The site on citrate lyase ACP from a Spirochaetota bacterium poses a problem of mixed chemistry. A helical face of nonpolar side chains (Phe85, Val86, Ala89, Ala93, Met96) lies among charged ones (Arg90, Glu97, Glu100), next to a loop carrying Phe24 and a strand carrying Asp29. A binder has to cover the greasy surface while accommodating the charges. All structures and outcomes here are model predictions, not experimental results.

Target sequence: MVEEPGFLLFPAWSCSVMEVSAGFMTKQDALVRFSDENCTLQLEVRSSVSGLFGKAVRKAAGEELSRLNVINGRVWIEDNHALDFVIRARIQAVVMEMREAGCKV

Starting design, a 74-residue minibinder: MSVKEQFEAFFSFIRDMVKQQKKGIKKRDFLIIIKVFKDYWKEQMEEEGEDLEEYSKEIEEELEELMKLVEKIN

In silico complex, binder last:
């Protein structure tokens, strides 16, 4: 006879650590991932075109995160020549999804 | 990059995404990109409205068409 294992669900509604993403690594897009880690906001940018473009991506993402009042968590951006509006839109997408899931970010 | 060039890049980007129906594309992500561009367009109309007025109707019509296409995404 096989008995089902008992298991207990504890704080199932807690958003202690969660990751969401928006975008793709295709041409002129960027893959943005956002984790609600309990840490001061960390922003990591990897661009297929190093140098000046990576700085522009970091600036756009940082400004958008600031406008959205994001002060905690980890954001990872993998850029493939994304324009400014794309970077800002992908940032908005992950922040909104994280907040809709009930995570405090 | 000029406002006209950004307008063309925006619509080209969105139409490519819609026509190719890339895997995992969320309807919300399309709506957000459109909103980001509409906010940018509003700011540009405040700065250069006279120079951009001839494109205003075309832009609004293109945005309406994009919204209809996006509404069909699951």
């Amino acid at each position: 006879m096989v008995e089902e294992p008992g298991f207990l669900l504890f704080p199932a509604w807690s958003c202690s650590v969660m990751e969401v993403s928006a975008g793709f690594m295709t041409k002129q897009d960027a893959l943005v991932r956002f984790s609600d880690e309990n840490c001061t906001l960390q922003l990591e940018v990897r661009s297929s075109v190093s140098g000046l473009f990576g700085k522009a991506v970091r600036k756009a993402a940082g400004e958008e995160l600031s406008r959205l009042n994001v002060i905690n968590g980890r954001v990872w951006i993998e850029d493939n020549h994304a324009l400014d509006f794309v970077i800002r839109a992908r940032i908005q997408a992950v922040v909104m999804e994280m907040r809709e899931a009930g995570c405090k970010v | 990059m000029s406002v006209k060039e950004q307008f063309e890049a925006f619509f080209s980007f969105i139409r490519d995404m819609v026509k190719q129906q890339k895997k995992g594309i969320k309807k919300r992500d399309f709506l957000i990109i459109i909103k980001v561009f509409k906010d940018y367009w509003k700011e540009q109309m405040e700065e250069e409205g006279e120079d951009l007025e001839e494109y205003s109707k075309e832009i609004e019509e293109e945005l309406e068409e994009l919204m209809k296409l996006v509404e069909k995404i699951n």

The binder's helix 1 offers Phe10 and Phe13 to the region around target Phe85, and its helix 2 lays Ile32, Ile33 and Val36 over target Ala89. Binder Lys26, Arg28 and Asp29 form salt bridges with target Glu97, Glu100 and Arg90, respectively. Each variant is made from the running best and compared with it.

## Variant 1: G24R/D29N

The predicted verdict on G24R/D29N is detrimental. In the binder's loop, Arg24 packs on target Phe24, which glycine only grazed. In helix 2, uncharged Asn29 gives up the salt bridge to target Arg90 and keeps only faint contacts. That lost pairing may be the cost, though the two edits cannot be separated.

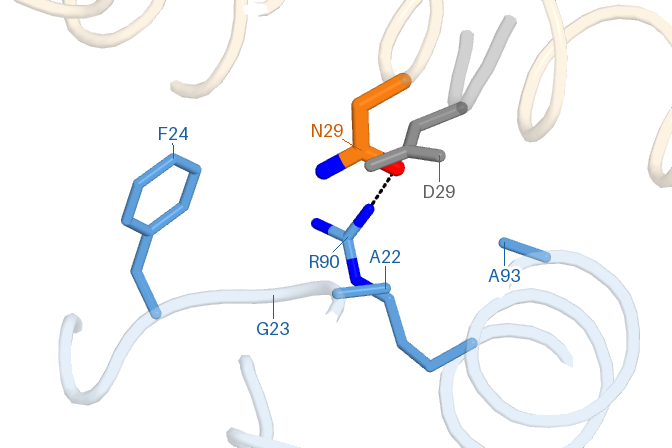
D29N near target Arg90 and Ala93, with the old side chain gray, the new one orange and target residues blue. Throughout, dashed lines are the polar contacts of just the one model drawn; the description keeps to bonds found in a majority of the models.

## Variant 2: K22L/R28H

Predicted affinity after K22L/R28H is greatly reduced. No reliable bound arrangement emerges. Binder Lys22 had donated a hydrogen bond to target Thr26, which leucine's side chain cannot do. Binder Arg28 had paired with target Glu100, and histidine, shorter and mostly uncharged, is a poor stand-in. Either loss could contribute.

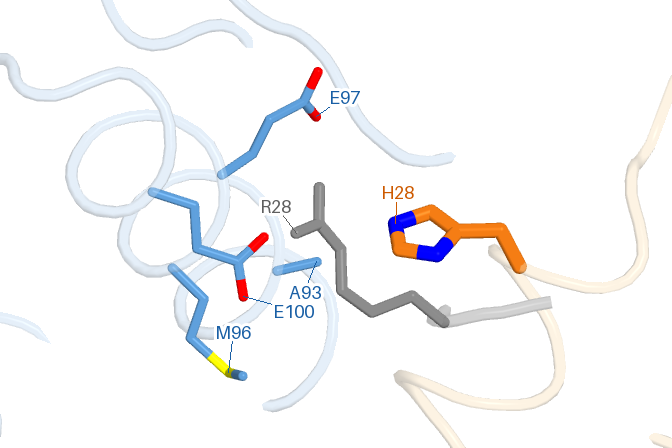
R28H beside target Met96, Glu97 and Glu100.

## Variant 3: F13L/K23P

Applied to this binder, F13L/K23P is predicted to be beneficial. Leu13 in helix 1 keeps phenylalanine's contacts with target Asp29 and Val86 but leaves Phe85. Binder Gln6 now reaches target Leu83, and binder Met17 reaches target Phe24 and Asp29, suggesting that the smaller side chain lets the helix settle. Pro23, like the lysine before it, only brushes target Phe24. Both edits enter the running best.

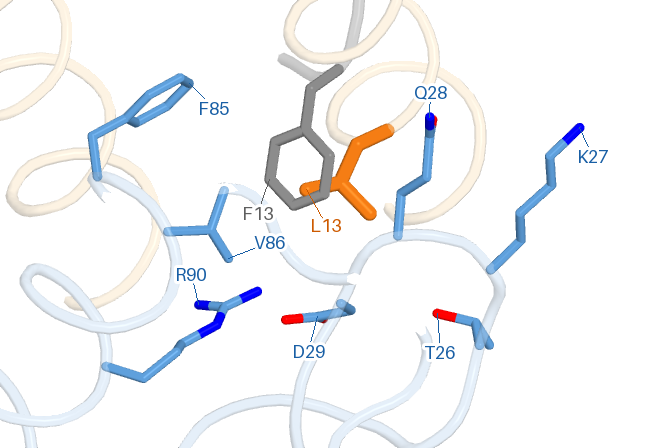
F13L among target Gln28, Asp29, Phe85 and Val86.

## Variant 4: L13I/G24K

For L13I/G24K, the computed binding verdict is neutral. Isoleucine, branched closer to the backbone, moves binder position 13 from target Asp29 and Val86 to Gln28, Leu83 and Phe85. Binder Lys24 packs on target Phe24, while binder Met17 and Lys22 lose that ring. Contacts seem to be traded without net gain, and neither edit is kept.

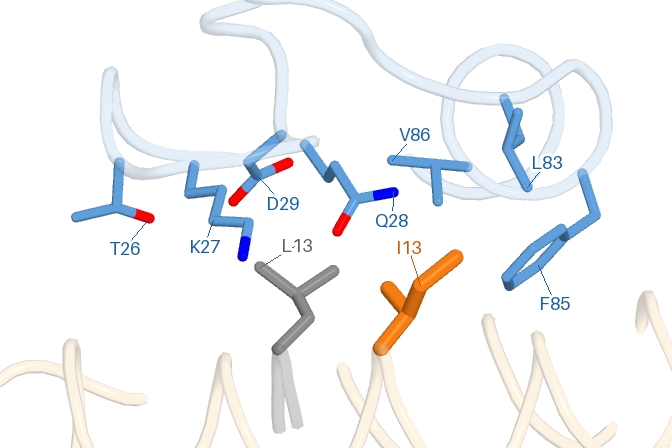
L13I with target Gln28, Asp29, Leu83, Phe85 and Val86.

## Variant 5: A9V

The A9V variant is predicted to be inconsequential. Alanine in helix 1 hardly reaches target Gln28 and Leu83, whereas valine packs on both. The added contact may be too peripheral to matter, or offset by valine's weaker preference for helices. Ala9 stays.

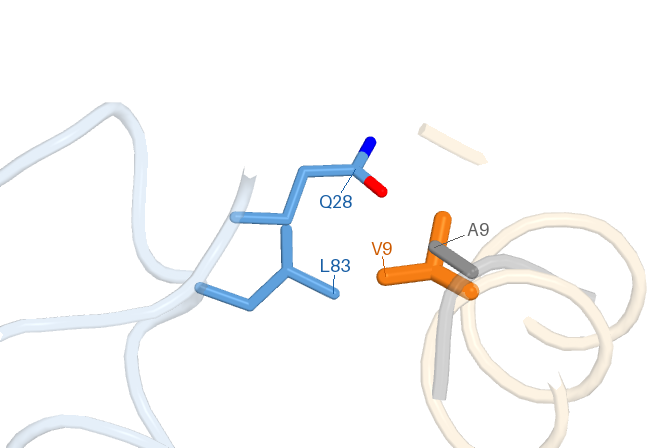
A9V next to target Gln28 and Leu83.

## Variant 6: P23W/V36W

Modelled affinity after P23W/V36W is essentially unchanged. Trp36 in helix 2 retains valine's packing on target Phe85 and Ala89, extends to Glu64 and Arg88, and hydrogen-bonds to Gln92. In the loop, Trp23 finds no lasting partner, and binder Met17 and Lys22 come away from target Phe24. A gain at one end may cancel a loss at the other. Neither edit is carried forward.

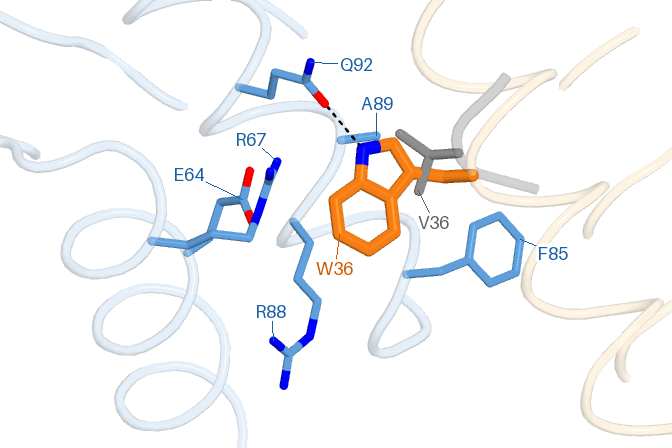
V36W among target Glu64, Phe85, Arg88, Ala89 and Gln92.

## Variant 7: L13F

L13F is predicted to be detrimental to binding. Phenylalanine touches target Asp29 and Val86 just as leucine does, but binder Gln6, Met17 and Lys22 each lose a contact. The bulkier ring plausibly shifts its neighbors off the target. This single reversal supports a real contribution from Leu13 in variant 3, and leucine remains.

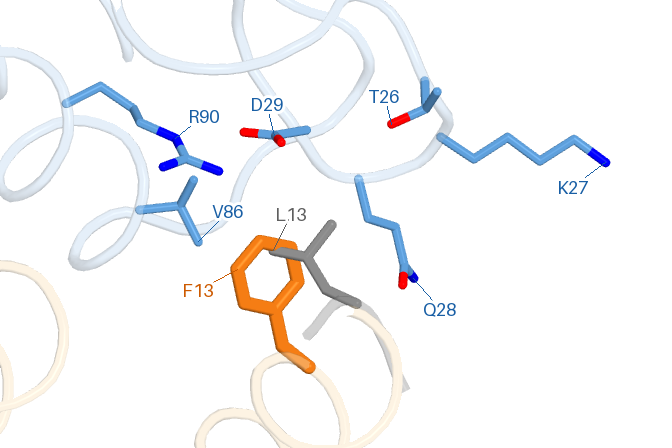
L13F facing target Asp29 and Val86.

## Variant 8: L13F/I33L

With L13F/I33L, the predicted verdict is neutral. Phe13 adds target Gln28 to its contacts, and Leu33 in helix 2 covers target Val86 and Ala89 as isoleucine did. This time only the contact between binder Met17 and target Asp29 is lost. Leu33 may help accommodate the ring, although its own contacts do not show how. The running best stands.

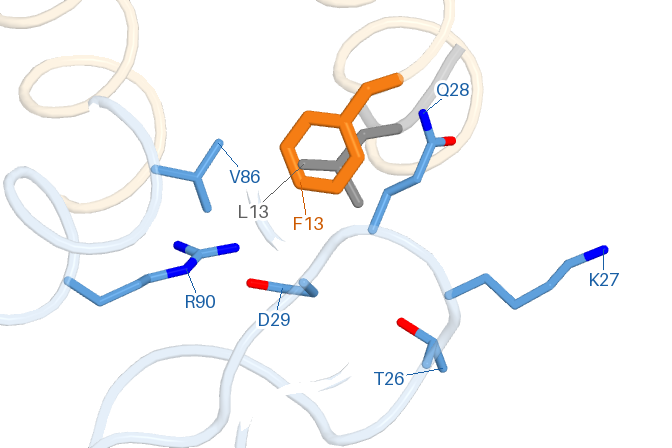
L13F, in the variant that also carries I33L, near target Gln28, Asp29 and Val86.

## Variant 9: I25L/Y40L

The computed verdict on I25L/Y40L is strongly detrimental. The model cannot place this binder with any certainty. Ile25 in the loop had rested on target Phe24, and Tyr40 in helix 2 on target Phe85. Leucine preserves nonpolar character at both positions, so shape or reach may be what is missing, but which edit matters is unresolved.

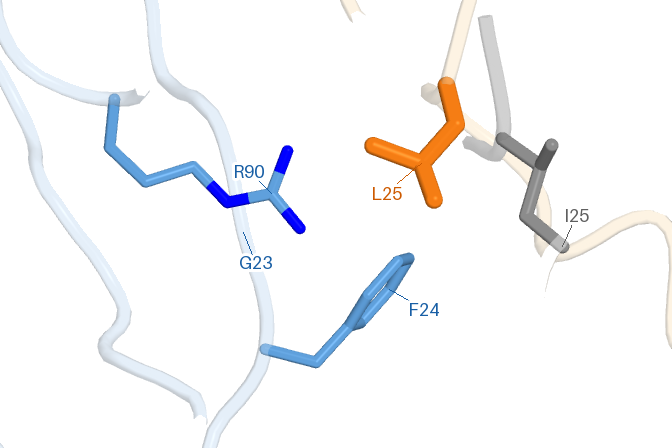
I25L near target Gly23, Phe24 and Arg90.

## Variant 10: K22P/V36H

Predicted affinity after K22P/V36H is improved. His36 packs on target Arg88 and Ala89 and hydrogen-bonds to Gln92, which valine's side chain cannot do. Pro22 keeps lysine's contact with target Phe24, drops Thr26, and may stiffen the loop. The gain comes even though binder Ile25 leaves target Phe24 and binder Ile33 leaves target Val86. Neither edit can be credited alone, and both join the running best.

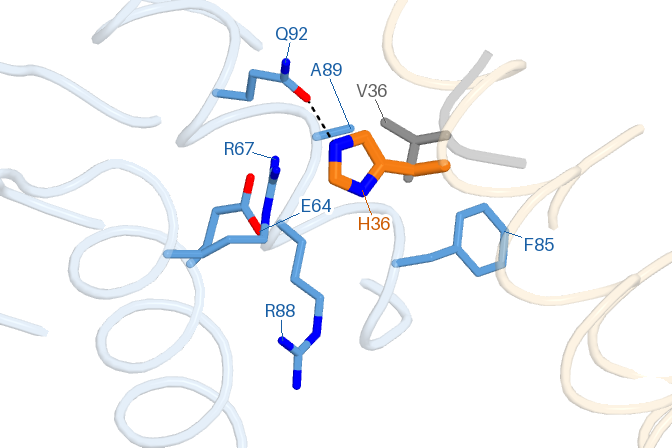
V36H beside target Arg88, Ala89 and Gln92.

## Variant 11: M17R/P22Q

In this binder, M17R/P22Q is expected to weaken binding. Methionine in helix 1 had packed on target Phe24 and Thr26. Arg17 keeps the ring contact, hydrogen-bonds to Thr26 and forms a salt bridge with target Asp29, but it also brings positive charge close to target Arg90. Binder Gln22 loses proline's hold on target Phe24. Repulsion or a looser loop could outweigh the new polar bonds.

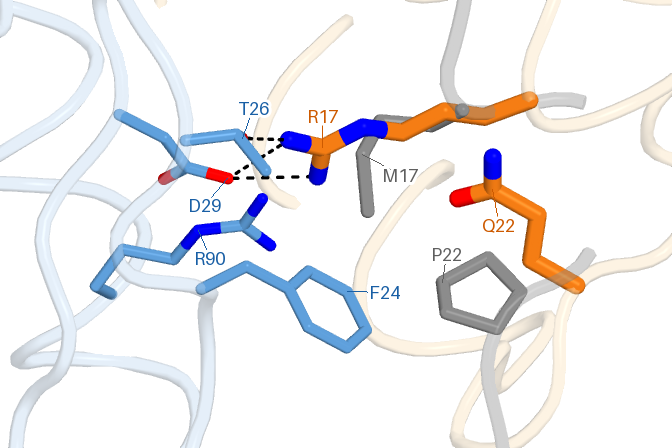
M17R/P22Q with target Phe24, Thr26, Asp29 and Arg90.

## Variant 12: H36Q

Looking at H36Q, the modelled verdict is neutral. Glutamine reproduces histidine's packing on target Arg88 and Ala89 and its hydrogen bond to Gln92, so a ring seems unnecessary here. An extra hydrogen bond to target Glu64 brings no evident benefit, perhaps because it merely replaces one with water. His36 is retained.

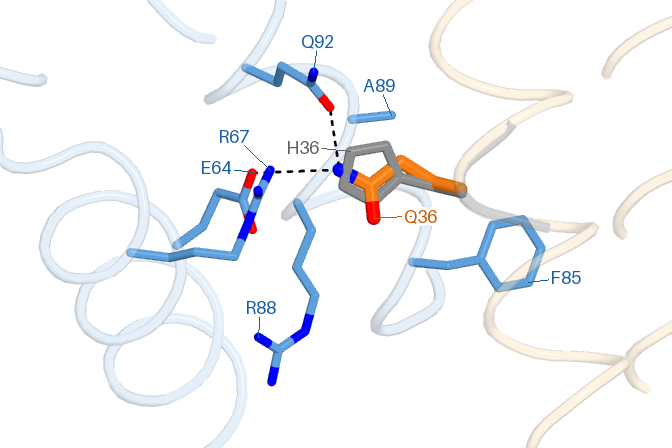
H36Q among target Glu64, Arg88, Ala89 and Gln92.

## Variant 13: M17D/I32Y

The M17D/I32Y variant is predicted to be detrimental. Binder Asp17 abandons methionine's packing on target Phe24 and Thr26, pairing with target Arg90 while approaching the like charge of target Asp29. This mirrors Arg17: either charge finds both a partner and a repelling neighbor. Tyr32 keeps isoleucine's contacts with target Ala89, Gln92 and Ala93 and adds Met96, while binder Lys35 comes near the like-charged target Arg67. Either edit could carry the penalty.

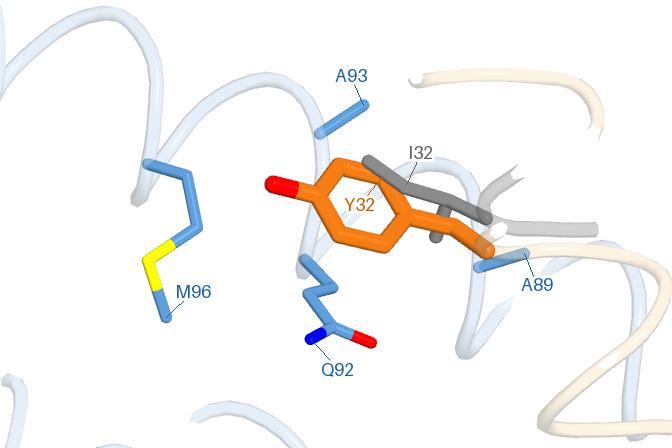
I32Y over target Ala89, Gln92, Ala93 and Met96.

## Variant 14: R28T/I32T

Computed affinity after R28T/I32T is sharply reduced. No dependable complex is found. Threonine cannot replace the salt bridge from binder Arg28 to target Glu100, and it is smaller and more polar than the Ile32 that covered target Ala89, Gln92 and Ala93. Two threonines may also destabilize helix 2.

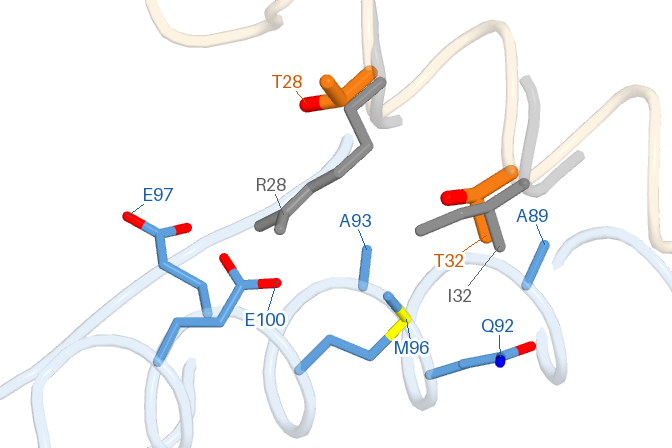
R28T/I32T laid onto the earlier design's pose, near target Ala89, Gln92, Ala93 and Glu100.

## Variant 15: Q6W/I33R

Q6W/I33R is predicted to be highly detrimental to binding. The binder's placement becomes uncertain. Gln6 in helix 1 had packed on target Leu83, and Ile33 on target Ala89 and Arg90. Arginine at 33 would put a positive charge in a largely nonpolar area beside target Arg90, a plausible cause, though the bulk of Trp6 may also count.

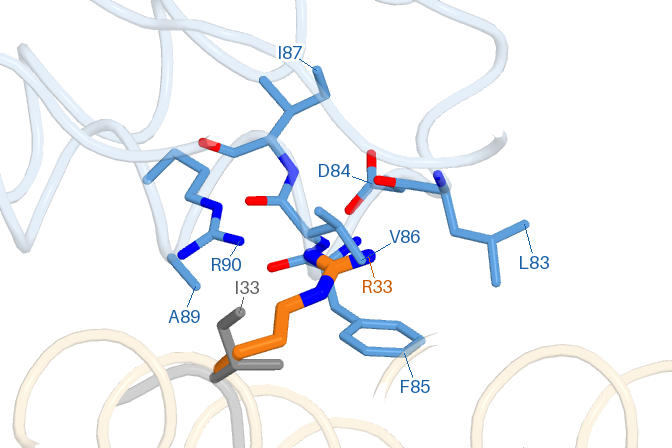
I33R laid onto the earlier design's pose, near target Val86, Ala89 and Arg90.

## Variant 16: D29N

For D29N, the predicted binding verdict is neutral. In the running best, binder Asp29 only skims target Ala22, Arg90 and Ala93, and asparagine does the same. The starting design's salt bridge is already absent, which may explain the contrast with variant 1, unless G24R was responsible there. The binder keeps its aspartate.

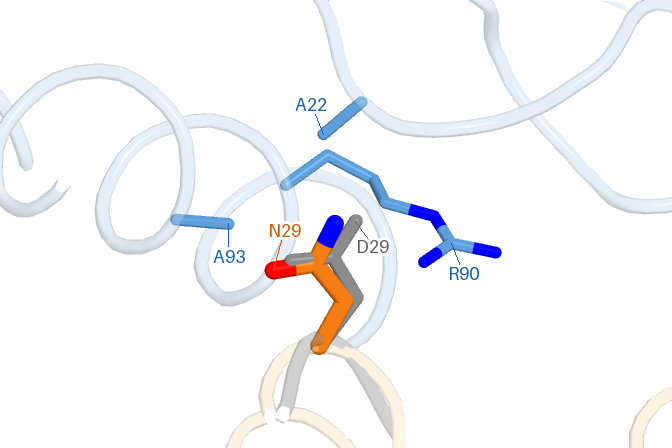
D29N near target Ala22, Arg90 and Ala93.

## Variant 17: F10Y/R28Q

The modelled verdict on F10Y/R28Q is detrimental. Tyr10 in helix 1 stays on target Phe85 and adds Leu83, but binder Gln6 and Leu13 lose contacts. Uncharged Gln28 in the binder makes only glancing contact with target Met96 and Glu100, forfeiting the salt bridge. All three variants that replace Arg28 fare worse, which implicates that bridge, although each includes a second edit.

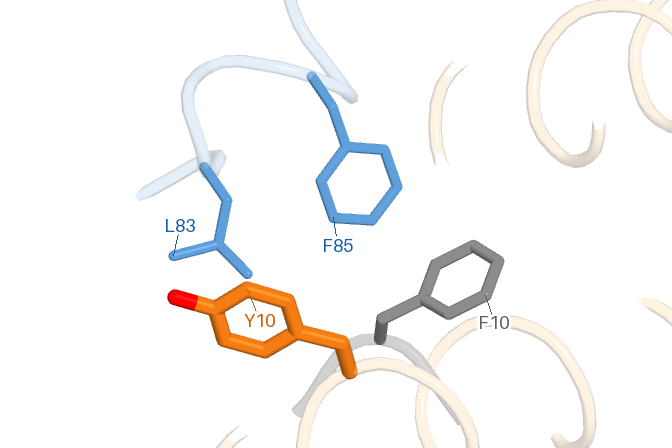
F10Y against target Leu83 and Phe85.

## Variant 18: M17L

Predicted affinity after M17L is improved. Leucine packs on target Phe24 and Thr26 as methionine did, and binder Ile33 regains target Val86. Leucine is less flexible than methionine and may give up less freedom on binding, while adding no charge between target Asp29 and Arg90. As the only edit, it accounts for the gain and is kept.

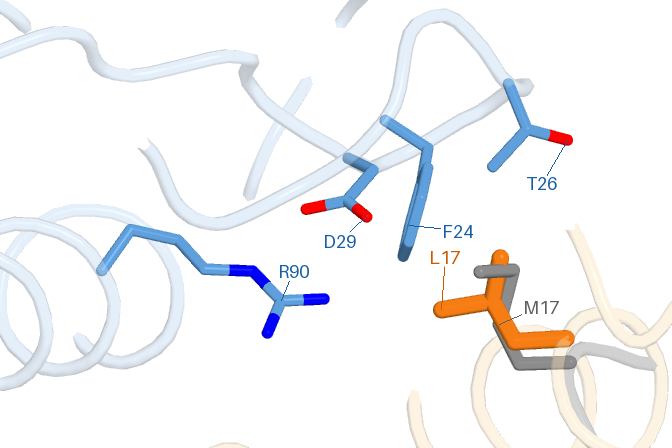
M17L with target Phe24, Thr26, Asp29 and Arg90.

## What the predictions favor

The best design overall carries F13L/M17L/K22P/K23P/V36H. It is predicted to bind far better than the start, with a confidently modelled interface.

Final sequence: MSVKEQFEAFFSLIRDLVKQQPPGIKKRDFLIIIKHFKDYWKEQMEEEGEDLEEYSKEIEEELEELMKLVEKIN

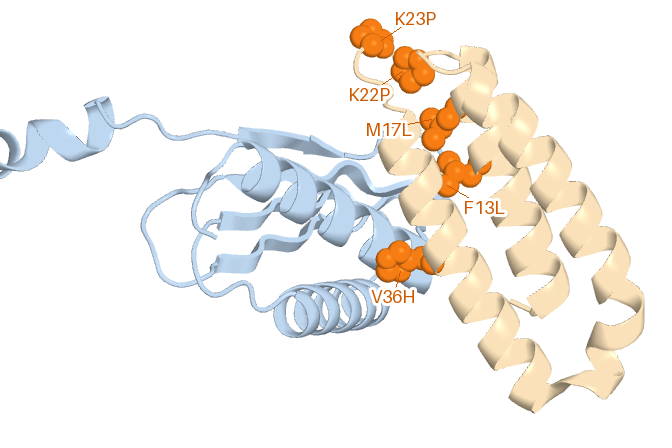
The final complex, with the target pale blue, the binder pale orange and side chains that differ from the start as orange spheres.

The predictions favor nonpolar cover for the target's helical face. Binder Phe10, Phe37 and Tyr40 gather on target Phe85, while binder Ile32 and Ile33 together span target Val86, Ala89, Ala93 and Met96. Toward the target's loop and strand, medium-sized aliphatic side chains do well, and single edits support leucine at both binder positions 13 and 17. Prolines at 22 and 23 accompany predicted gains, though neither is tested alone.

Polar groups suit the margins. Binder Arg28 pairs with target Glu100, and binder Lys26 pairs with target Glu97 and hydrogen-bonds to the backbone of target Ser21. At binder position 36, histidine and glutamine serve about equally as partners for target Gln92.

The edits to avoid, mostly inferred from paired changes, are those that remove Arg28, put either charge at binder position 17, make 32 or 33 small and polar or charged, or swap Ile25 and Tyr40 together for leucine. Extra contacts alone do not ensure better predicted binding, and a larger side chain is best judged by whether its neighbors keep their hold on the target.